# Mutating an antibody Fv against a DUF1993 domain-containing protein

Target, a DUF1993 domain-containing protein: MLQARLFPDMFPLVRQVQIAADFSKGIASRLAGAEVPSWPDTEVSFADLQALIAKALAHIGSFEPEQFDSSESREIVLRPGTPKEKKLTAGAYLLHYGLPQFFFHVTTTYAILRHNGVEVGKRDYMGAY

Starting Fv, with heavy (HC) and light (LC) chains each numbered sequentially: VH: QVQLVQSGAEVKKPGASVKVSCKASGYAFTDHAIHWVRQAPGQGLEWIGKIFNRDGRTHFNQKFEDRATLTVDRSTSTVYMELSSLRSEDTAVYYCAKRSIGFFGYWGQGTTVTVSS VL: DIQMTQSPSSLSASVGDRVTITCRTSGNVKGYLAWYQQKPGKAPKLLIYNAKNLMDAVPSRFSGSGSGTDYTLTISSLQPEDFATYYCQHSGYYPATFGGGTKVEIK

Predicted starting complex, target first:
């Protein structure tokens, strides 16, 4: 199942989870004014992916709330020093790049699981609110 | 792996000061804060304050604000907590701690400070 | 300041018993509440975050529940290693405050 794809030219399940975790880590780090850590893509099991998710949650929750107070004035620079460098306001970064990317991969993860017969629904995706 | 290692036990007289160190390793130290919490014998936990490791900015529990000083040595990844004008009621175990998952996921081993005449 | 009231302050129970500890807050902490276990001579250990989520490697006999101002830690089948003092803590307001603790003694 980890190598299952929603369509042949889309990333497999394992990669979808890895990318979702990377975006969650990157959003929190950049908006907190912190360095974005580099995590190797070494996961080969569901247990490895659970550990990756736990690591991302621990990282996000390691920041103090005050680190985000000035984030709206912060310029976010993606791929600095390269031809693909992009400079965004924090708001544009969060709302038009970071969150859309994160939710794309979370939704694709859900879709691959559902498509392969795992009994998950929209209620499971949304969780408690 | 995140580790917080504190300096050893201290015995002080009333009116003196004490300085406890907390050396951090295993993470991007300057991107985070260190918190201090104490526990008097047979008592609960009491938050003293925190320091932001990058710039040394602090936030204190009002109870300690005029006697506690927090400093950071970024070159050694070490935070110091100093408590002045010690009284017998300051006898406690002093802990440093780091946030994980929104709460204190990592703790130092504790430093016993005894204030007696 | 948010006041944290734990009850009971202490209890004695046998191995295998179900143990329930409560934490009431003076204001709505919206589930931003943690539970810690502390054994004598040791630093506190984070067990549960955001009211109901277990930390890694915490046994499934531990559970948390509650919302608003009322929260509960439950140990479904008490084990000898669960002899400890338990504290609740909120993280939504300054100063961070802890409950007064509940000492669990094994008969």
């Amino acid at each position: 199942m980890l190598q299952a794809r929603l369509f042949p030219d889309m990333f497999p399940l394992v990669r979808q989870v890895q990318i979702a975790a990377d975006f969650s880590k990157g959003i929190a780090s950049r908006l907190a004014g912190a360095e974005v850590p580099s995590w190797p893509d070494t996961e080969v099991s569901f247990a490895d992916l659970q550990a990756l998710i736990a690591k991302a949650l621990a990282h996000i929750g390691s920041f103090e709330p005050e680190q985000f107070d000035s984030s709206e004035s912060r310029e976010i620079v993606l791929r600095p020093g390269t031809p693909k460098e992009k400079k965004l306001t924090a708001g544009a970064y969060l709302l038009h790049y970071g969150l859309p990317q994160f939710f794309f991969h979370v939704t694709t993860t859900y879709a691959i699981l559902r498509h392969n017969g795992v009994e998950v629904g929209k209620r499971d995706y949304m969780g408690a609110y | 792996q995140v580790q917080l290692v504190q300096s050893g036990a201290e015995v002080k007289k009333p009116g003196a000061s004490v300085k406890v160190s907390c050396k951090a390793s295993g993470y991007a130290f300057t991107d985070h804060a260190i918190h201090w919490v104490r526990q008097a014998p047979g008592q609960g936990l009491e938050w003293i304050g925190k320091i932001f490791n990058r710039d040394g900015r602090t936030h204190f529990n009002q109870k300690f604000e005029d006697r506690a000083t927090l400093t950071v040595d970024r070159s050694t990844s070490t935070v110091y907590m100093e408590l002045s004008s010690l009284r017998s009621e300051d006898t406690a175990v002093y802990y440093c701690a780091k946030r994980s998952i929104g709460f204190f996921g990592y703790w130092g081993q504790g430093t016993t400070v005894t204030v007696s005449s | 300041d948010i006041q944290m009231t734990q009850s009971p302050s202490s209890l004695s129970a046998s191995v295998g018993d179900r143990v329930t500890i409560t934490c009431r807050t003076s204001g709505n902490v919206k589930g931003y509440l943690a539970w810690y276990q502390q054994k004598p001579g040791k630093a506190p250990k984070l067990l549960i975050y955001n009211a109901k989520n277990l930390m890694d490697a915490v046994p499934s006999r531990f559970s948390g529940s509650g919302s608003g101002t009322d929260y509960t830690l439950t140990i479904s089948s008490l084990q000898p290693e669960d002899f400890a003092t338990y504290y609740c803590q909120h993280s939504g307001y300054y100063p961070a405050t802890f409950g007064g603790g509940t000492k669990v003694e094994i008969k």

Every structure and outcome here is computed, and none comes from a binding measurement.

## Candidate 1: HC D31T

HC D31T is expected to reduce affinity sharply relative to the starting design. In CDR-H1, Asp31 rests against target Ala34 and hydrogen-bonds to the backbone of target Glu35, while its own backbone bonds to target Gln67. With threonine, no reliable binding arrangement emerges. Its branched side chain may fit poorly beside this target loop, but there are no dependable new contacts to confirm that. The starting design is kept.

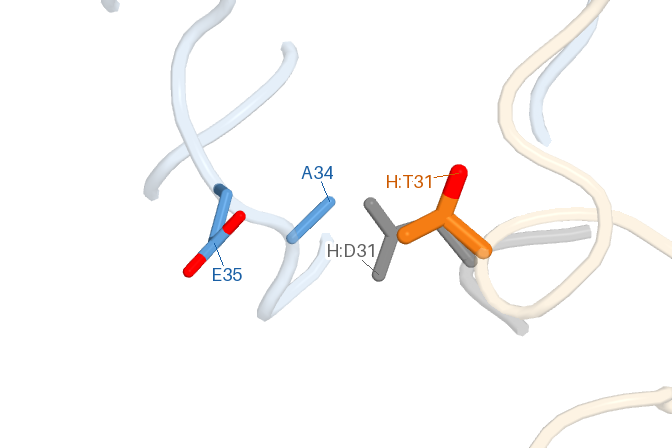
HC D31T beside target Ala34 and Glu35, with the old side chain in gray, the new one in orange and the target residues in blue. Dashes in these pictures mark polar contacts in a single prediction; the description keeps to bonds found in a majority of the models.

## Candidate 2: HC S100Y

With HC S100Y, the modelled interaction gets weaker than in the starting design. Ser100 of CDR-H3 only grazes target Ala58, Gly61 and Ser62, whereas tyrosine lies against Ala58. Neighboring HC Arg99 gains contact with target Gly61 but loses its hydrogen bond to the backbone of target Phe63. The large ring may disturb the loop's fit along the helix, and serine stays.

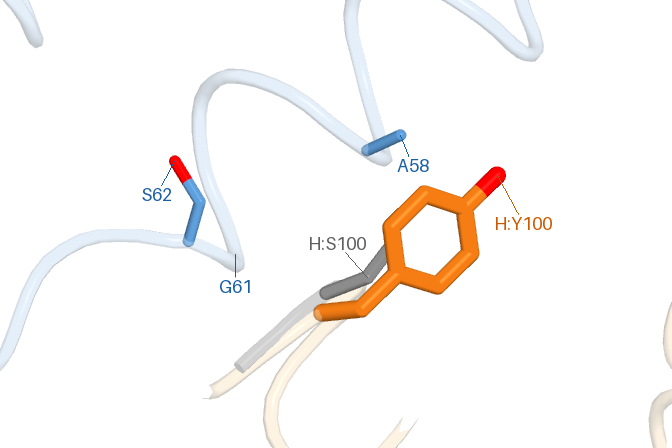
HC S100Y with target Ala58, Gly61 and Ser62.

## Candidate 3: HC I101A

HC I101A is predicted to stabilize the complex compared with the starting design. Ile101 in CDR-H3 sits against Leu57 and Ala58 of a target helix. Alanine gives up that nonpolar contact and forms a backbone-to-backbone hydrogen bond with Ala58. Isoleucine branches right next to the main chain, so removing it plausibly lets the loop settle more comfortably on the helix. This candidate becomes the best design so far.

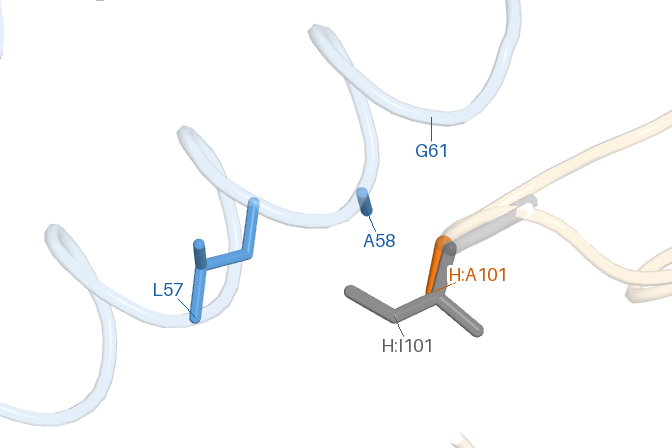
HC I101A with target Leu57, Ala58 and Gly61.

## Candidate 4: LC Y94S

Adding LC Y94S to the Ala101 design is expected to enhance affinity. Tyr94 in CDR-L3 both touches and hydrogen-bonds to target Glu66, which serine scarcely reaches.

Other residues take over. HC His59 now lies against Glu66 and hydrogen-bonds to it, and LC Tyr93 meets target Pro65, although HC Arg99 loses its bond to the target Phe63 backbone. The smaller side chain seems to leave room for a better arrangement of its neighbors. The best design so far now carries HC I101A/LC Y94S.

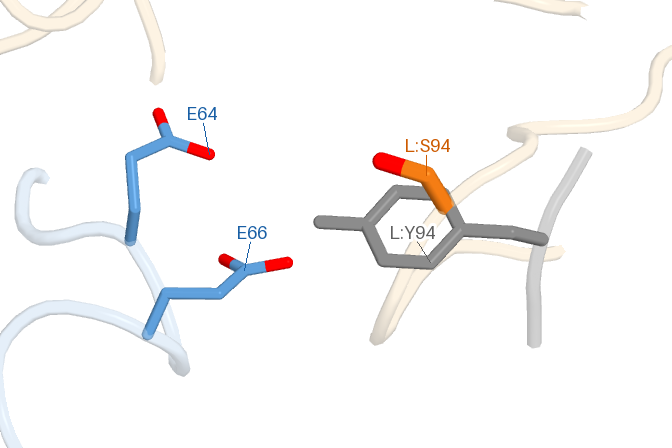
LC Y94S with target Glu64 and Glu66.

## Candidate 5: HC D31G

HC D31G leaves predicted affinity about level with the best design so far. Glycine keeps the backbone hydrogen bond to target Gln67 but loses aspartate's contact with target Ala34 and its bond to the target Glu35 backbone. Elsewhere, HC Lys50 gains contact with target Glu64.

The mutation also removes a negative charge close to the acidic Glu35, which may offset the losses. Since glycine is tolerated, threonine's effect more likely reflects its shape than the absence of aspartate. Asp31 is retained.

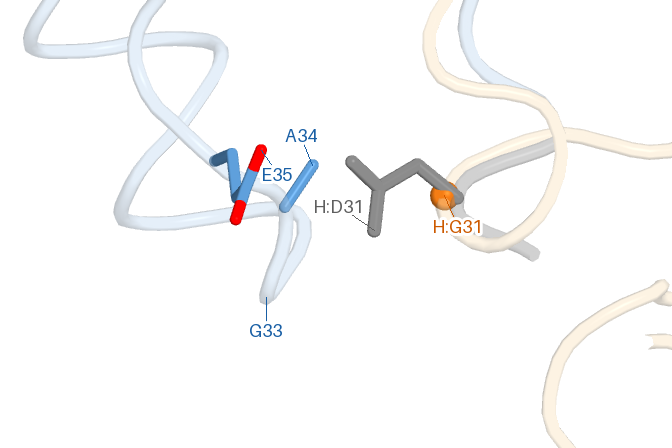
HC D31G with target Gly33, Ala34 and Glu35.

## Candidate 6: HC G102E

The HC G102E variant is expected to be a much weaker binder than the best design so far. Gly102 in CDR-H3 makes a backbone-to-backbone hydrogen bond with target Gly61. With glutamate, the Fv shifts on the target, and the new side chain hydrogen-bonds to target Ser70 and forms a salt bridge with target Arg74.

The Gly61 bond disappears, as do the bond from HC His32 to the target Ser62 backbone and the contact of HC Phe52 with target Gln67. The original fit probably has no room for glutamate, and attractive new pairings do not make up for the displacement. Glycine stays.

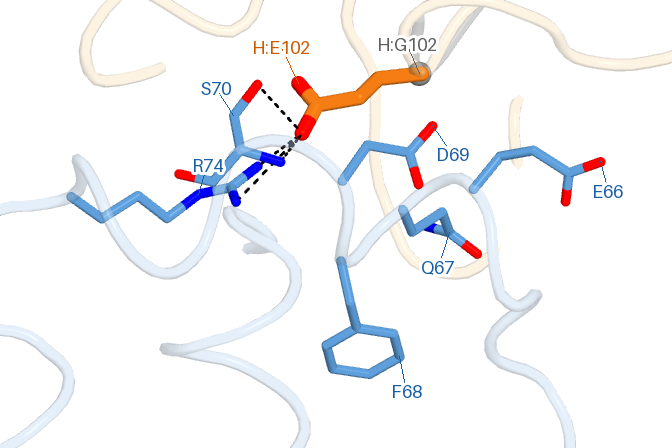
HC G102E with target Glu66 to Ser70 and Arg74, the old binder superimposed on the new pose.

## Candidate 7: HC K98Y

HC K98Y is predicted to destabilize the complex severely relative to the best design so far. At the base of CDR-H3, lysine and tyrosine alike only brush target Ser62, so the contacts do not explain the result. Lys98 may support the loop's shape or supply useful positive charge near an acidic surface, and it is kept.

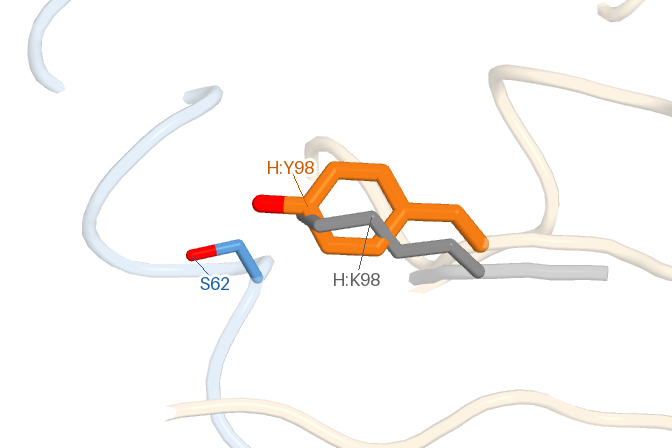
HC K98Y with target Ser62.

## Candidate 8: HC H59R

Against the best design so far, HC H59R makes essentially no difference to the modelled interaction. His59 in CDR-H2 touches and hydrogen-bonds to target Glu66, and arginine replaces this with a salt bridge. Either side chain can partner a carboxylate. The charge pair may gain little once the cost of shedding water and ordering a long side chain is paid. Histidine remains.

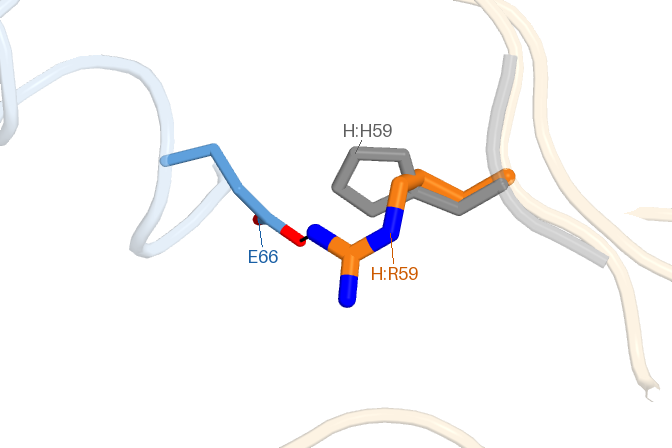
HC H59R with target Glu66.

## Candidate 9: LC Y93T

The LC Y93T variant is expected to bind about as well as the best design so far. Tyr93 in CDR-L3 covers target Pro65 and Glu66 and hydrogen-bonds to target Asp69, while threonine makes no persistent contact. HC Arg99 regains its bond to the target Phe63 backbone. That may compensate, or the tyrosine may contribute less than its contacts suggest. The mutation is not carried forward.

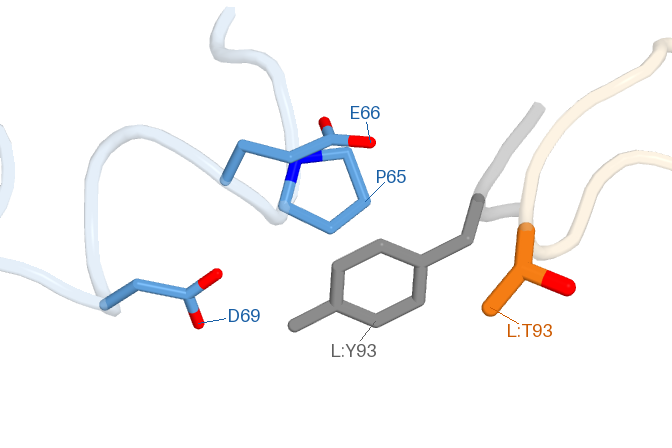
LC Y93T with target Pro65, Glu66 and Asp69.

## Candidate 10: HC F103L

HC F103L is expected to reduce affinity compared with the best design so far. Phe103 in CDR-H3 makes only glancing contact with target Gly61, and leucine has no lasting contact at all. So small a change hardly explains the outcome. The ring may instead brace the loop from within the Fv, and phenylalanine is retained.

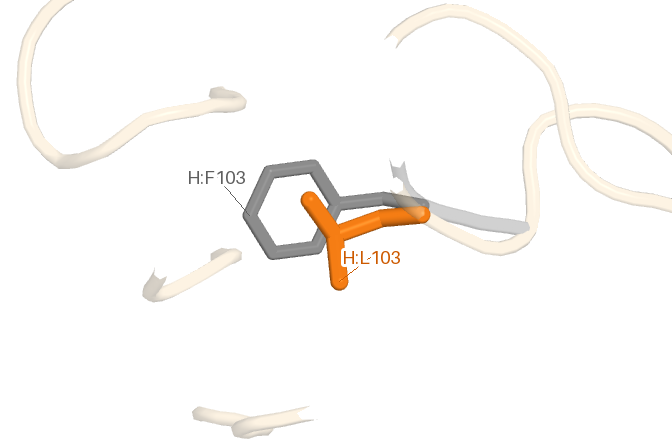
HC F103L, with no target residue near enough to be drawn.

## Candidate 11: HC F52Q

After HC F52Q, the modelled interaction gets far weaker than in the best design so far. Phe52 in CDR-H2 spans target Glu64, Glu66 and Gln67, but glutamine reaches only Glu64. HC His59 also loses its hydrogen bond to Glu66, and LC Tyr93 loses its contact with Glu66 and its bond to target Asp69.

Even polar side chains have nonpolar stems that can rest on a ring. Phe52 probably offers such a platform, positioning this stretch of the target for nearby partners, and it stays.

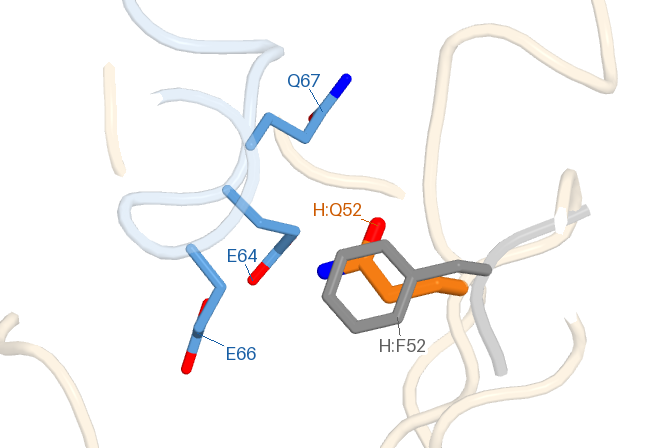
HC F52Q with target Glu64, Glu66 and Gln67.

## Candidate 12: HC A33P

HC A33P is predicted to destabilize the complex greatly compared with the best design so far. Ala33 in CDR-H1 touches target Glu64, and proline extends the contact to target Gln67. New hydrogen bonds link HC His32 to target Ser62, HC Arg57 to the target Glu66 backbone, and HC Arg99 to the target Gly61 backbone.

However, HC His35 no longer lies against Glu64, and LC Tyr93 loses its hold on target Glu66 and Asp69. Proline's rigid ring and missing backbone NH may distort the site around Glu64. Alanine is kept.

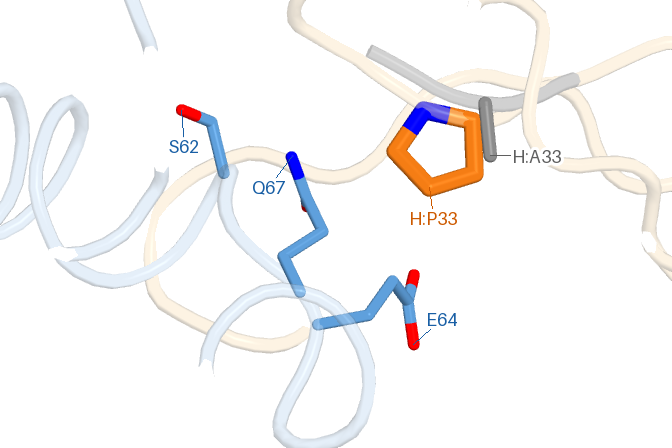
HC A33P with target Ser62, Glu64 and Gln67.

## Candidate 13: HC R99H

HC R99H is expected to give a far weaker binder than the best design so far. Arg99 in CDR-H3 runs along target Gly61, Ser62 and Glu64 and forms a salt bridge with Glu64. Histidine, shorter and mostly neutral, still touches Ser62 and Glu64 but makes no salt bridge.

The losses spread: HC Ala33 parts from Glu64, HC His59 stops hydrogen-bonding to target Glu66, and LC Tyr93 leaves target Pro65. Arginine's reach and charge appear to anchor this region, so it remains.

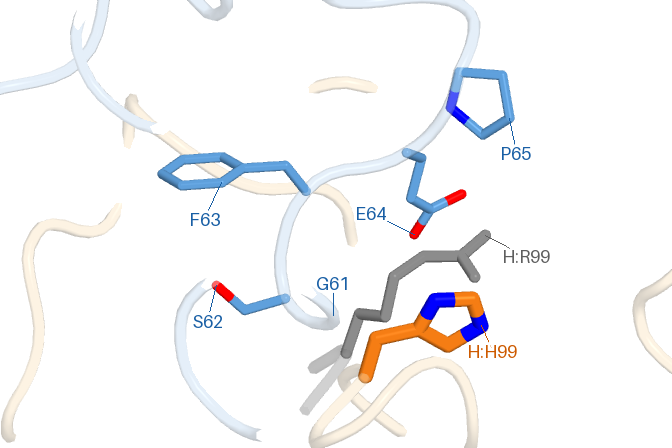
HC R99H with target Gly61, Ser62, Phe63, Glu64 and Pro65.

## Candidate 14: HC A101F

HC A101F is expected to enhance affinity over the best design so far. Alanine's backbone bond to target Ala58 gives way to a ring lying across target Ala54, Leu57 and Ala58, a nonpolar patch on the helix.

Phenylalanine reaches Ala54, which the original isoleucine did not, and has no branch next to the main chain. Since both alanine and phenylalanine improve on isoleucine, shape probably matters more here than size alone. The mutation is adopted.

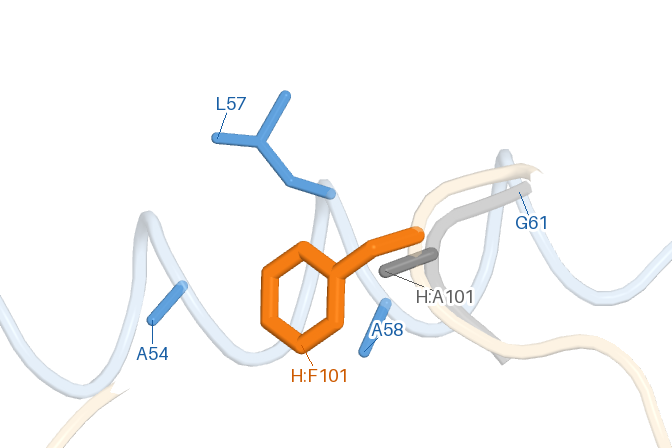
HC A101F with target Ala54, Leu57, Ala58 and Gly61.

## The resulting design

The best design overall carries HC I101F/LC Y94S. It is expected to be a much stronger binder than the starting Fv, and its interface is modelled with confidence.

Final sequence: VH: QVQLVQSGAEVKKPGASVKVSCKASGYAFTDHAIHWVRQAPGQGLEWIGKIFNRDGRTHFNQKFEDRATLTVDRSTSTVYMELSSLRSEDTAVYYCAKRSFGFFGYWGQGTTVTVSS VL: DIQMTQSPSSLSASVGDRVTITCRTSGNVKGYLAWYQQKPGKAPKLLIYNAKNLMDAVPSRFSGSGSGTDYTLTISSLQPEDFATYYCQHSGYSPATFGGGTKVEIK

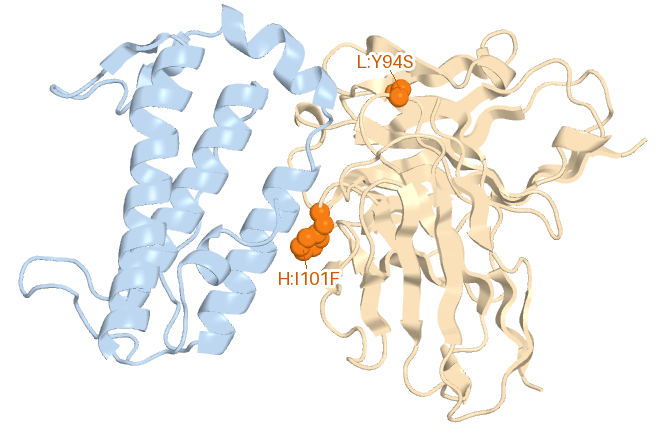
The final complex, with the target in pale blue, the binder in pale orange and the side chains that differ from the start as orange spheres.

## What this target wants from a binder

The predictions favor positive and hydrogen-bonding partners around target Glu64 and Glu66. HC Arg99 and His35 engage Glu64, HC Lys50 pairs with both glutamates, and histidine or arginine at HC 59 serves Glu66. An aromatic ring at HC 52 and a small alanine at HC 33 complete the site, while serine is preferred to tyrosine at LC 94.

Along the target helix, they favor phenylalanine at HC 101 over the Ala54, Leu57 and Ala58 patch, flanked by a small Ser100 and by Gly102, whose backbone meets target Gly61. HC Lys98 and Phe103 are worth keeping despite their scant target contact. There is more latitude at LC 93, which accepts threonine, and at HC 31, which accepts glycine.

The modelled results argue against threonine at HC 31, proline at HC 33, tyrosine at HC 98 or 100, glutamate at HC 102 and leucine at HC 103. They also argue against giving up the ring of HC Phe52 or the charge of HC Arg99. New contacts are no gain in themselves if they unsettle the fit around Glu64 and the adjoining helix.